Side-chain replacements in an antibody Fv against a DnaA domain protein

The target is the chromosomal replication initiator DnaA C-terminal domain-containing protein of an unclassified Sphingobacterium: MTPLIYAGLDRPFRMAFTNRYQDPIVYTVYELMNVTQEEIASKSRLRKLSVARCLISYFLRRDTSMSLLEIGEVFGGRDHSTVIYQINQYKDLYTTDKHFRSLADKIQSRLANYDQKRSKSRI

The starting Fv, whose residues are labelled VH or VL and numbered sequentially along each chain, is: VH: QVELVQSGAEVKKPGESLKISCKGSGYTSTKDIIGWVRQAPGKGLEWMGEINLKDSKTEYSPSFQGQVTISADKSISTAYLQWSSLKASDTAMYYCARNKPFYIAYGYWGQGTLVTVSS VL: DIALTQPASVSGSPGQSITISCTGTSSDVGIYPALSWYQQHPGKAPKLMIYEGRMRPSGVSNRFSGSKSGNTASLTISGLQAEDEADYYCSSFDFFEGILVFGGGTKLTVL

This is the structural model for those sequences.
């Protein structure tokens, strides 16, 4: 397991990567929540966008080698403390909010299925 | 301002090697992808493959795997498309393109390099 | 594998609205937010007109709009003008294979 496990992130697998290894994560959230890169990079504080940023931050941190700064660039240049906050919000919401948990579990299922199919096609 | 400048037109014979280039500016994105797109005369656009300039990792269309080599020299912000042995069917316009930062879409395109291969 | 099917040609008169379709062969995540449209005039490089299915880059006329329904994306050009006569390509990303795919292209003729 990578050092990220000691940061409190559970990574039972690493995604099978393309050249664009973050894209399955961000595009899964974009589709399921009907949001765009422009919207999540904006300064808008709409709850839908805040939830999307939490989901993206968590899965990028867990499933990629992106730094906190690189993750912040996805959100229009947000600093590392904002990214840490979003990751912690994910953890809190996952344990306390049934609707958030259902959405997070759906994203996890899609990513796991996607990664598994990709690994098999490369054998 | 992002700009992609390709090397000039080439006239070659079958069996010759060729390496064409695509020089860019503004390569500071966390997601610097340069793709190569072929367009045979009178035909549509065909994606050949791409290279991630951050780690030099390549992806190829199955149709072009083993037919060409995509490479880069990060120190001069340049990507390359290379053939070891040209065929007449390689006659086409070749475009390089760069992704819009954080998107899959190609937001910036080179002017094209016409490659003519004839005996 | 994702394949993107476009009509070979469409035509319209100045001032009309026309729609160009782009239909995928599978319903995976890669088609909708990753879908883009390119315009190409003869002898020129392609130009990005729509990205993420519906977003216009700076400098692209609001006469161009993108939409989607099921596995089909649509490019709509309103107030058709002579300079809109060009080839139009859709493109998306195959997340299973890690490759980018272009549609076959649609020739738009302005009559």
């Amino acid at each position: 397991m990578t050092p990220l496990i000691y940061a409190g992130l559970d990574r039972p697998f690493r995604m099978a990567f393309t050249n664009r290894y973050q894209d399955p994560i961000v595009y899964t959230v974009y589709e399921l929540m009907n949001v765009t890169q422009e919207e999540i990079a904006s300064k808008s504080r709409l709850r839908k966008l805040s939830v999307a940023r939490c989901l993206i931050s968590y899965f990028l941190r867990r499933d990629t080698s992106m730094s906190l700064l690189e993750i912040g660039e996805v959100f229009g240049g947000r600093d590392h403390s904002t990214v840490i906050y979003q990751i912690n919000q994910y953890k809190d919401l996952y344990t306390t909010d049934k609707h958030f948990r259902s959405l997070a579990d759906k994203i996890q299922s899609r990513l796991a299925n996607y990664d598994q199919k990709r690994s098999k096609s490369r054998i | 301002q992002v700009e992609l400048v390709q090397s000039g037109a080439e006239v070659k014979k079958p069996g010759e090697s060729l390496k064409i280039s695509c020089k860019g500016s503004g390569y500071t994105s966390t997601k610097d992808i340069i793709g190569w797109v072929r367009q045979a005369p009178g035909k549509g656009l065909e994606w050949m493959g791409e290279i991630n300039l951050k780690d030099s990792k390549t992806e190829y269309s199955p149709s072009f795997q083993g037919q060409v080599t995509i490479s880069a020299d990060k120190s001069i912000s340049t990507a390359y498309l290379q053939w070891s042995s040209l065929k007449a069917s390689d006659t086409a316009m070749y475009y390089c393109a760069r992704n819009k930062p954080f998107y899959i879409a190609y937001g910036y395109w080179g002017q094209g390099t016409l490659v003519t291969v004839s005996s | 594998d994702i394949a993107l099917t476009q009509p070979a040609s469409v035509s319209g008169s100045p001032g009309q609205s026309i729609t160009i379709s782009c239909t995928g062969t599978s319903s995976d995540v890669g088609i909708y937010p990753a879908l883009s449209w390119y315009q190409q005039h003869p002898g020129k490089a392609p130009k990005l007109m729509i990205y993420e299915g519906r977003m216009r880059p700076s400098g692209v006329s609001n006469r161009f709009s993108g939409s989607k329904s099921g596995n089909t994306a649509s490019l709509t050009i309103s107030g058709l003008q002579a300079e809109d006569e060009a080839d139009y390509y859709c493109s998306s990303f195959d997340f299973f294979e890690g490759i980018l795919v272009f549609g076959g292209g649609t020739k738009l003729t302005v009559l």

None of these binders has been made or tested, so every structure and outcome is computed rather than measured.

What would you expect from histidine in place of VH Lys54, aspartate in place of VH Tyr103, alanine in place of VL Phe95 and methionine in place of VL Phe96? Weaker predicted binding, so the starting design remains the incumbent. Originally, the lysine pairs with target Glu70, the tyrosine hydrogen-bonds to Glu38, and the phenylalanines cover Pro24, Tyr27 and Tyr114. The new design cannot be placed reliably, so lost aromatic packing and an acid near Glu38 are only suspects.

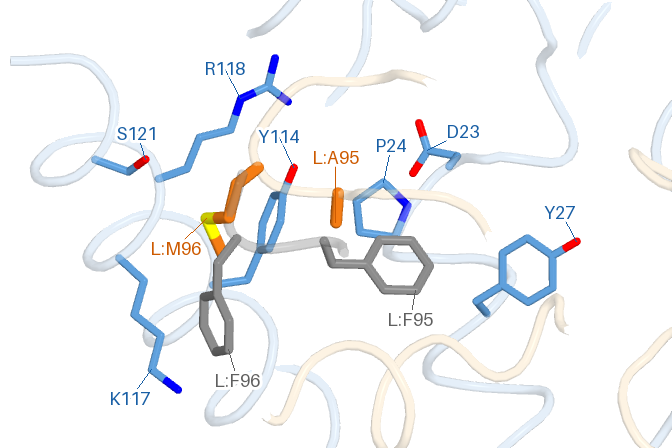
Alanine at VL 95 and methionine at VL 96 are shown with target Pro24, Tyr27 and Tyr114, old side chains in gray, new in orange and the target's in blue. In every panel, a dashed line is a polar contact in that particular model; the discussion ignores those that don't recur across predictions.

Does binding fall with leucine in place of VH Phe102, serine in place of both VL Ala34 and VL Tyr51, and aspartate in place of VL Gly98? No, it is predicted to stay about level, and the incumbent stands. Leucine keeps target Val74 but trades Gln37 and Glu73 for a backbone hydrogen bond to Gln22. The serines let go of Tyr27 and Glu38, while aspartate forms salt bridges with Arg118 and Arg122. Gains and losses may cancel.

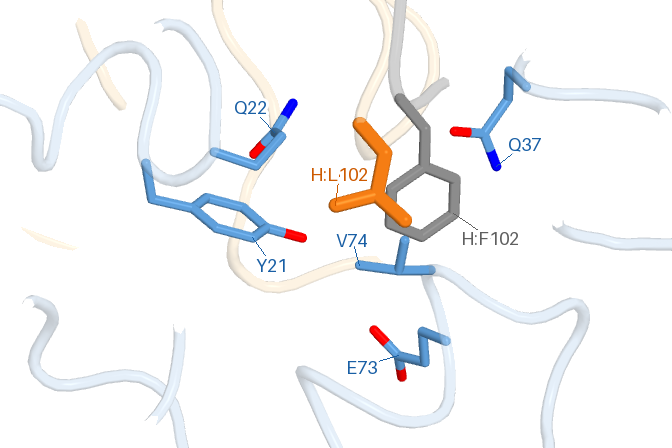
Leucine replaces VH Phe102, with target Gln22, Gln37, Glu73 and Val74.

Take isoleucine in place of VH Phe102, phenylalanine in place of both VH Tyr106 and VL Ala34, and valine in place of VL Phe96: is the effect on affinity positive, negative or null? Negative, by prediction, so none is kept. No trustworthy structure emerges. VL Ala34 lies against target Tyr27 in the incumbent, where a ring may not fit, and valine may cover Tyr114 and Lys117 less well.

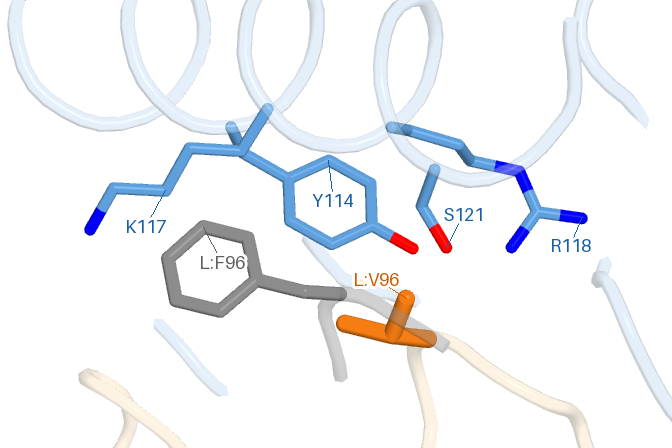
Valine replaces VL Phe96, with target Tyr114 and Lys117.

What is your call on asparagine in place of VH Asp55, leucine in place of VH Phe102, isoleucine in place of VL Phe96 and arginine in place of VL Gly98: keep, cut or indifferent? Keep; predicted binding improves, and this becomes the incumbent. Where glycine only grazed target Arg118, arginine reaches Phe17 and hydrogen-bonds to the backbone of Met15 and Ala16, despite the like charges of Arg14 and Arg118 nearby. Leucine rests on Tyr21 and Gln37, isoleucine retains Tyr114 and Lys117, and asparagine brushes Arg20. The whole Fv shifts, losing salt bridges to Arg20 and Glu70, so no single replacement can claim the gain.

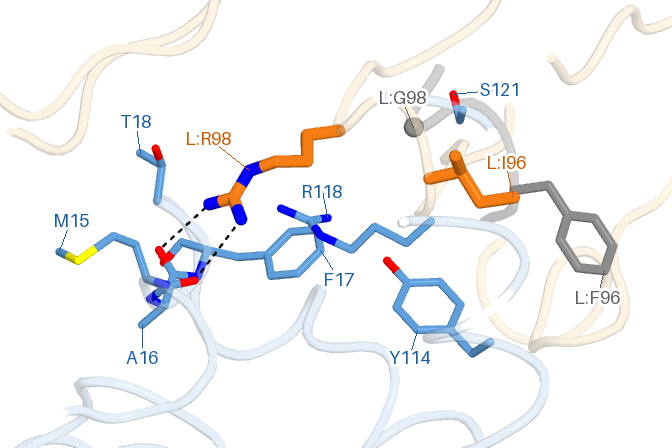
Isoleucine at VL 96 and arginine at VL 98 appear with target Met15, Ala16, Phe17 and Tyr114.

How should binding respond to valine in place of VH Tyr103, proline in place of VH Ile104, isoleucine in place of VL Val29 and alanine in place of VL Pro33? It is predicted to strengthen, and all four carry forward. Isoleucine reaches target Pro24 and Tyr114, where its predecessor had no steady partner. Alanine adds Tyr30 and Glu31 to the Tyr27 contact and makes a backbone hydrogen bond to Glu31, plausibly through the amide hydrogen that proline lacks. In VH, valine keeps Gln37 but releases Glu38, which VL Tyr51 picks up, and proline preserves the packing against Gln22 and Tyr27.

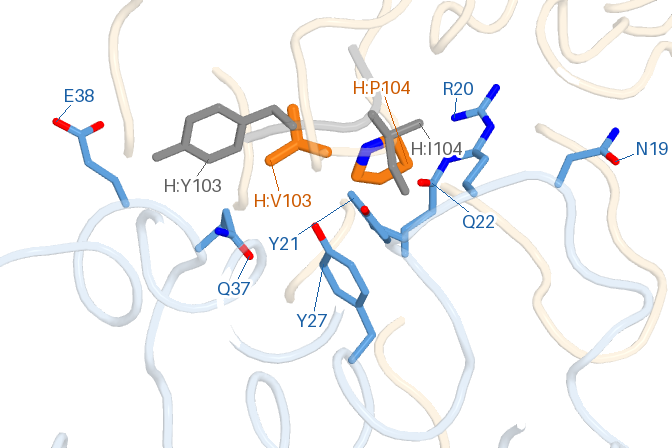
Valine at VH 103 and proline at VH 104 appear with target Gln22, Tyr27, Gln37 and Glu38.

Does binding drop with glycine in place of VH Lys57, isoleucine in place of VH Val103, proline in place of VL Ala33 and leucine in place of VL Phe95? Yes, it is predicted to drop, and the incumbent stays. Glycine loses a backbone hydrogen bond to target Asn19, while isoleucine holds Gln37. Proline gives up Tyr27, Tyr30 and the hydrogen bond to Glu31, and leucine no longer reaches Asp23 or Pro24. Any of these losses could contribute.

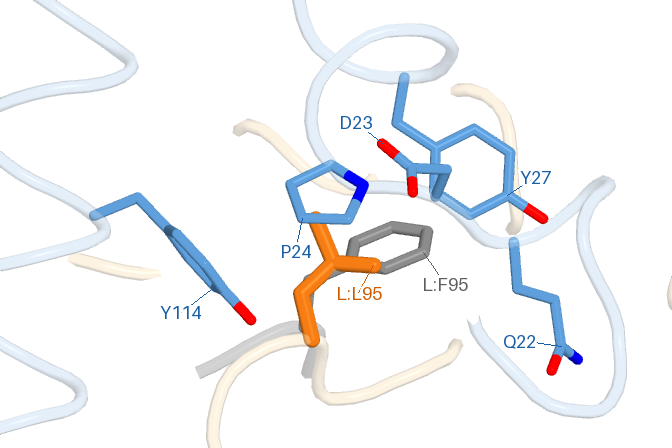
Leucine replaces VL Phe95, with target Asp23, Pro24 and Tyr27.

Is the effect positive, negative or null for aspartate in place of VH Asn52, phenylalanine in place of VL Tyr32, glycine in place of VL Ala34 and leucine in place of VL Phe95? Negative for modelled affinity, so we set it aside. Aspartate leaves target Asn19, phenylalanine loses the backbone hydrogen bond to Glu31, and glycine scarcely meets Tyr27. Leucine sheds Gln22, Asp23 and Pro24, again suggesting that a broad ring suits this patch.

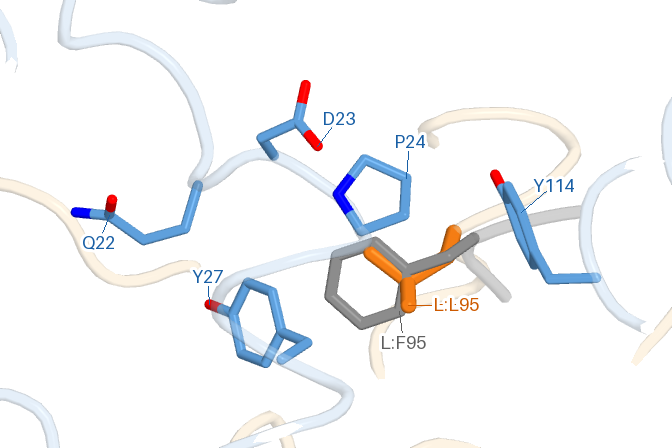
Leucine at VL 95 is drawn with target Gln22, Pro24, Tyr27 and Tyr114.

Would you keep, cut or shrug at tyrosine in place of both VH Glu50 and VL Phe93, arginine in place of VL Gly30 and histidine in place of VL Tyr32? Cut; computed binding worsens. The VH tyrosine exchanges a salt bridge with target Arg20 for contact with Thr18 and Asn19, and the VL tyrosine finds Phe17 and Gln22. Arginine and histidine only skim Glu31, which VL Tyr32 held through its backbone. The added packing apparently fails to repay the lost polar bonds.

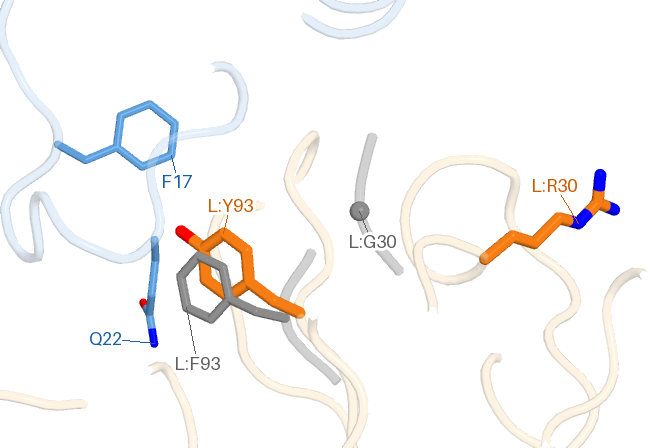
Arginine at VL 30 and tyrosine at VL 93 appear with target Phe17 and Gln22, the old binder overlaid on the new pose.

What do you expect of glutamate in place of VL Asp28, methionine in place of VL Ile29, leucine in place of VL Phe93 and glutamine in place of VL Arg98? Little change in predicted binding, so the incumbent remains. Glutamate gains a salt bridge with target Lys117 and leucine meets Gln22, but methionine abandons Pro24 and Tyr114. Glutamine keeps Phe17 while giving up both the packing and the like-charge encounter with Arg118. This looks like an even trade.

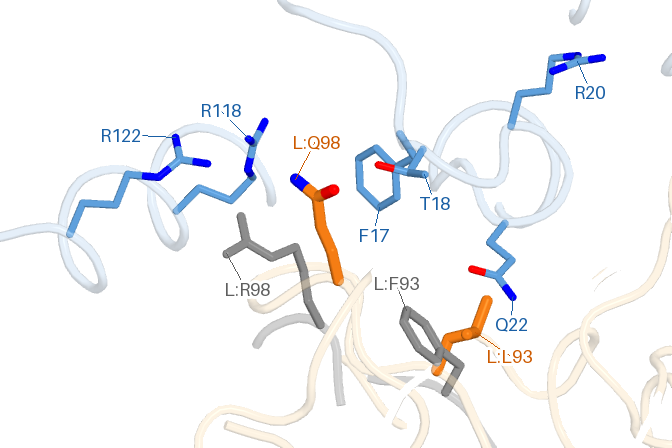
Glutamine at VL 98 and leucine at VL 93 appear with target Phe17, Gln22 and Arg118.

Is binding lower with serine in place of VH Lys57, glutamine in place of VH Pro104, valine in place of VL Ala33 and tryptophan in place of VL Glu52? Yes, far lower by prediction, and the design is dropped. With no dependable new structure, we can only reason from the incumbent. There VL Glu52 hydrogen-bonds to target Tyr27 and the Gln37 backbone, a polar niche that bulky tryptophan may disrupt. VH Pro104 and VL Ala33 also touch Tyr27, so its surroundings change from several sides.

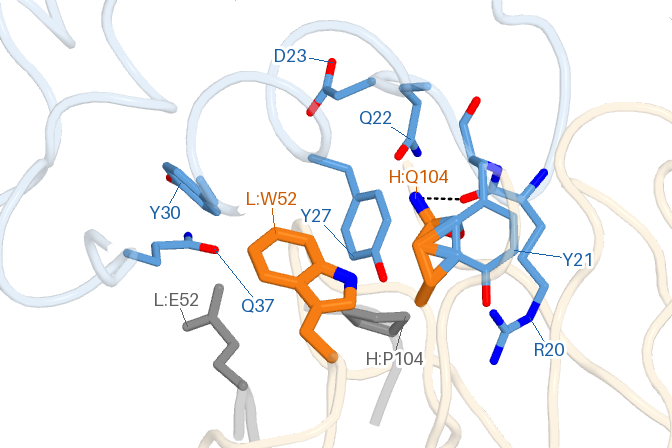
Tryptophan at VL 52 and glutamine at VH 104 appear with target Gln22, Tyr27 and Gln37.

Consider valine in place of VH Ile33, phenylalanine in place of VH Tyr106, and leucine in place of both VH Pro104 and VL Ala33: positive, negative or null? Negative for predicted affinity, and nothing carries forward. Valine and the VH leucine gain target Arg20, which VH 106 still hardly reaches. The VL leucine loses Tyr30 and the backbone hydrogen bond to Glu31, and VL contacts with Thr36, Gln37 and Glu39 loosen. Perhaps extra bulk pushes VL away from the helix.

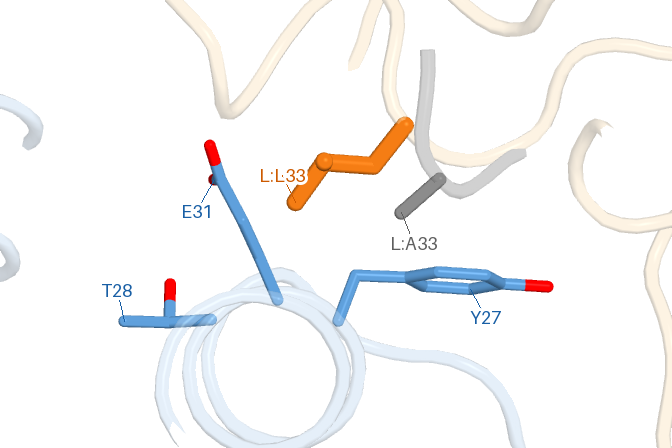
Leucine replaces VL Ala33, with target Tyr27, Thr28 and Glu31 and the old binder overlaid on the new pose.

Your call on isoleucine in place of VH Val103, by itself: keep, cut or indifferent? Indifferent; predicted binding is about flat, and valine stays. Both branched side chains lean on target Gln37. The earlier setback that included this replacement therefore probably came from its companions.

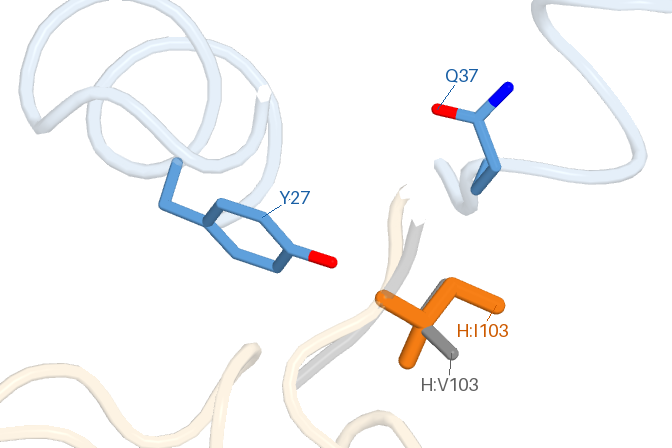
Isoleucine replaces VH Val103, with target Tyr27 and Gln37.

What would glutamate in place of VL Phe95 do to binding? It is predicted to weaken it greatly, so phenylalanine stays. The ring spans target Gln22, Asp23, Pro24 and Tyr27, and its backbone hydrogen-bonds to Tyr114. Glutamate instead lies against Phe17, Pro24 and Tyr114 without that bond, and VH Pro104 loses Tyr27 too. This lone replacement shows that the position matters, probably because a charge is costly to bury among rings and beside Asp23.

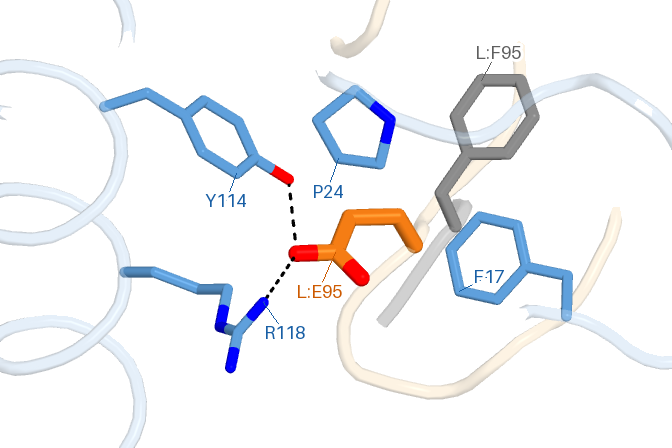
Glutamate replaces VL Phe95, with target Phe17, Pro24 and Tyr114 and the old binder overlaid on the new pose.

Does binding go down with threonine in place of VL Glu97? Yes, steeply in the prediction, and the incumbent holds. Glutamate hydrogen-bonds to target Ser121, while the threonine design yields no reliable arrangement. Negative charge may suit this basic stretch of the target, but that modest contact does not explain so large a loss.

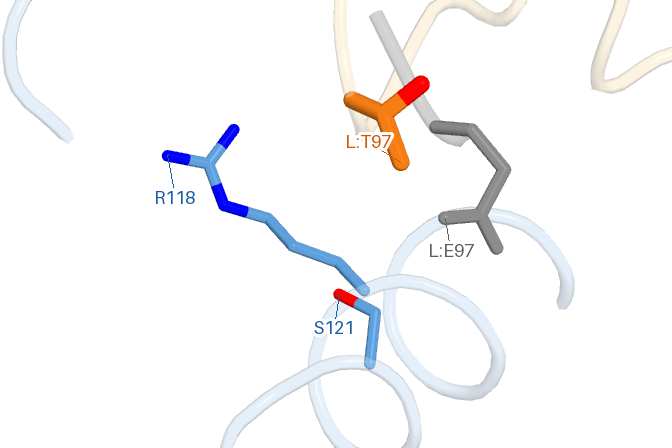
Threonine replaces VL Glu97, with target Arg118 and Ser121.

Is leucine in place of VL Met55 positive, negative or null for affinity? Roughly null, as computed, and methionine is retained. Either side chain rests against target Thr36 and Glu38, which suggests that similar nonpolar bulk is enough here.

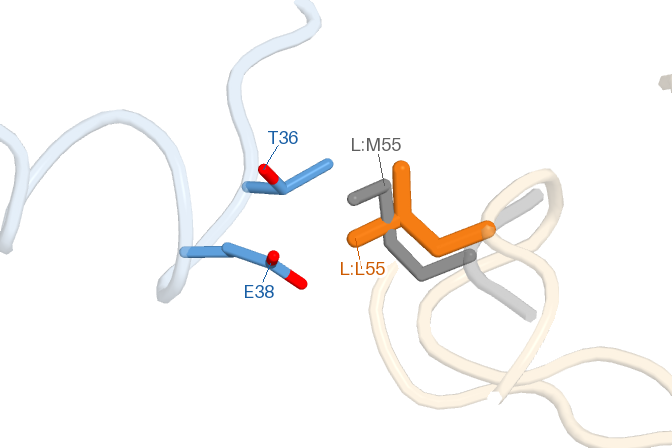
Leucine replaces VL Met55, with target Thr36 and Glu38.

Keep, cut or indifferent for tyrosine in place of VH Asp32? Keep; predicted binding improves, giving a new incumbent. Neither residue touches the target steadily, so the contacts offer no explanation. An effect on loop shape or overall charge is conceivable.

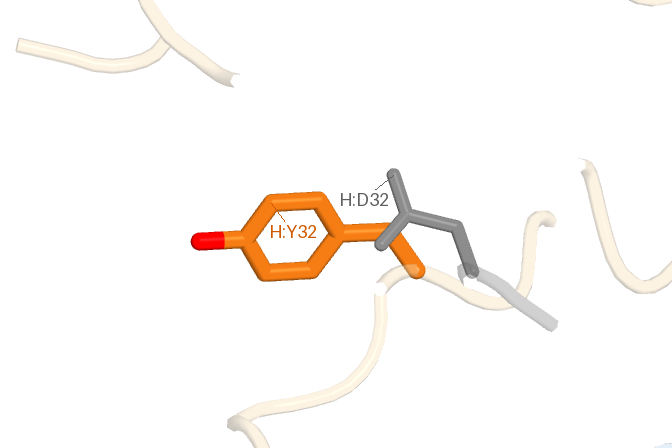
Tyrosine replaces VH Asp32, with no target residue near enough to draw.

What would you expect from tyrosine in place of VH Leu102, glutamate in place of VL Ala33, leucine in place of VL Ala34 and histidine in place of VL Tyr51? Much weaker predicted binding, leaving the incumbent unchanged. Tyrosine trades target Gln37 for Ala41 and Gly76, leucine adds Gln22, and histidine loses the hydrogen bond to Glu38. Glutamate brings its charge beside Glu31, which loses its backbone hydrogen bonds from VL 32 and 33 and its salt bridge with VL Lys68. Repulsion is a plausible cause, though it is not isolated.

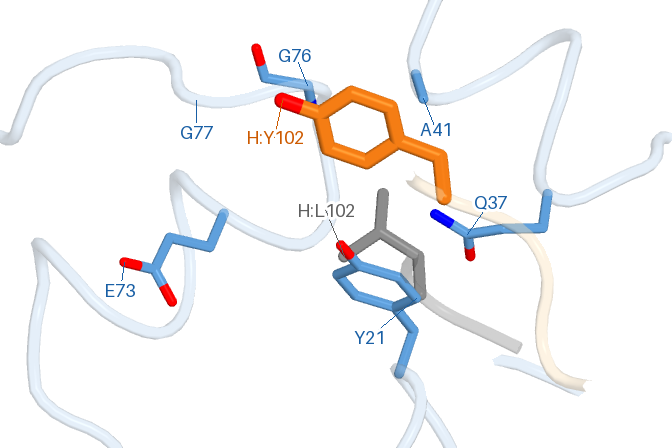
Tyrosine replaces VH Leu102, with target Tyr21, Ala41 and Gly76 and the old binder overlaid on the new pose.

The best design overall, predicted to bind far better than the start, carries VH Tyr32, Asn55, Leu102, Val103 and Pro104 with VL Ile29, Ala33, Ile96 and Arg98. Its interface is modelled with moderate confidence, and its sequence is: VH: QVELVQSGAEVKKPGESLKISCKGSGYTSTKYIIGWVRQAPGKGLEWMGEINLKNSKTEYSPSFQGQVTISADKSISTAYLQWSSLKASDTAMYYCARNKPLVPAYGYWGQGTLVTVSS VL: DIALTQPASVSGSPGQSITISCTGTSSDIGIYAALSWYQQHPGKAPKLMIYEGRMRPSGVSNRFSGSKSGNTASLTISGLQAEDEADYYCSSFDFIERILVFGGGTKLTVL

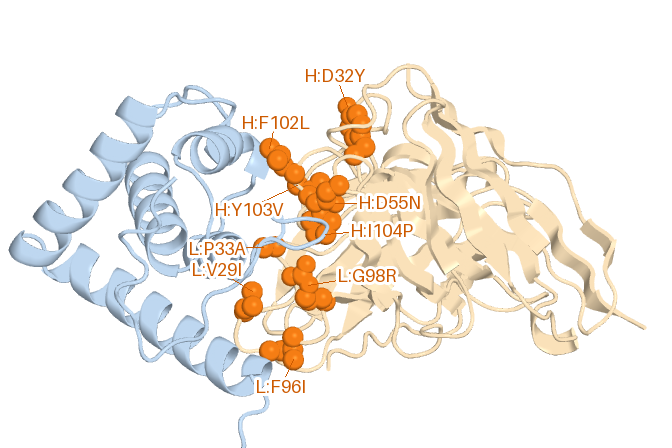
The whole final complex shows the target in pale blue, the binder in pale orange and the side chains that differ from the start as orange spheres.

So what does this target want? The predictions favor nonpolar cover for its Pro24, Tyr27 and Tyr114: a ring at VL 95, supported by isoleucines at VL 29 and 96 and proline at VH 104. They favor alanines at VL 33 and 34 against the helix bearing Tyr27 and Glu31, and aliphatic residues at VH 102 and 103 against Gln37. VL Tyr51 and Glu52 supply hydrogen bonds to target Glu38 and Gln37. Most of these preferences are inferred from grouped replacements.

Single replacements give firmer support to VL Phe95, VL Glu97 and VH Tyr32, and show room for conservative changes at VH 103 and VL 55. The predictions argue against an acid at VL 95 or threonine at VL 97 and, less certainly, against bulk or negative charge at VL 33 and against giving up the polar bonds to target Glu31.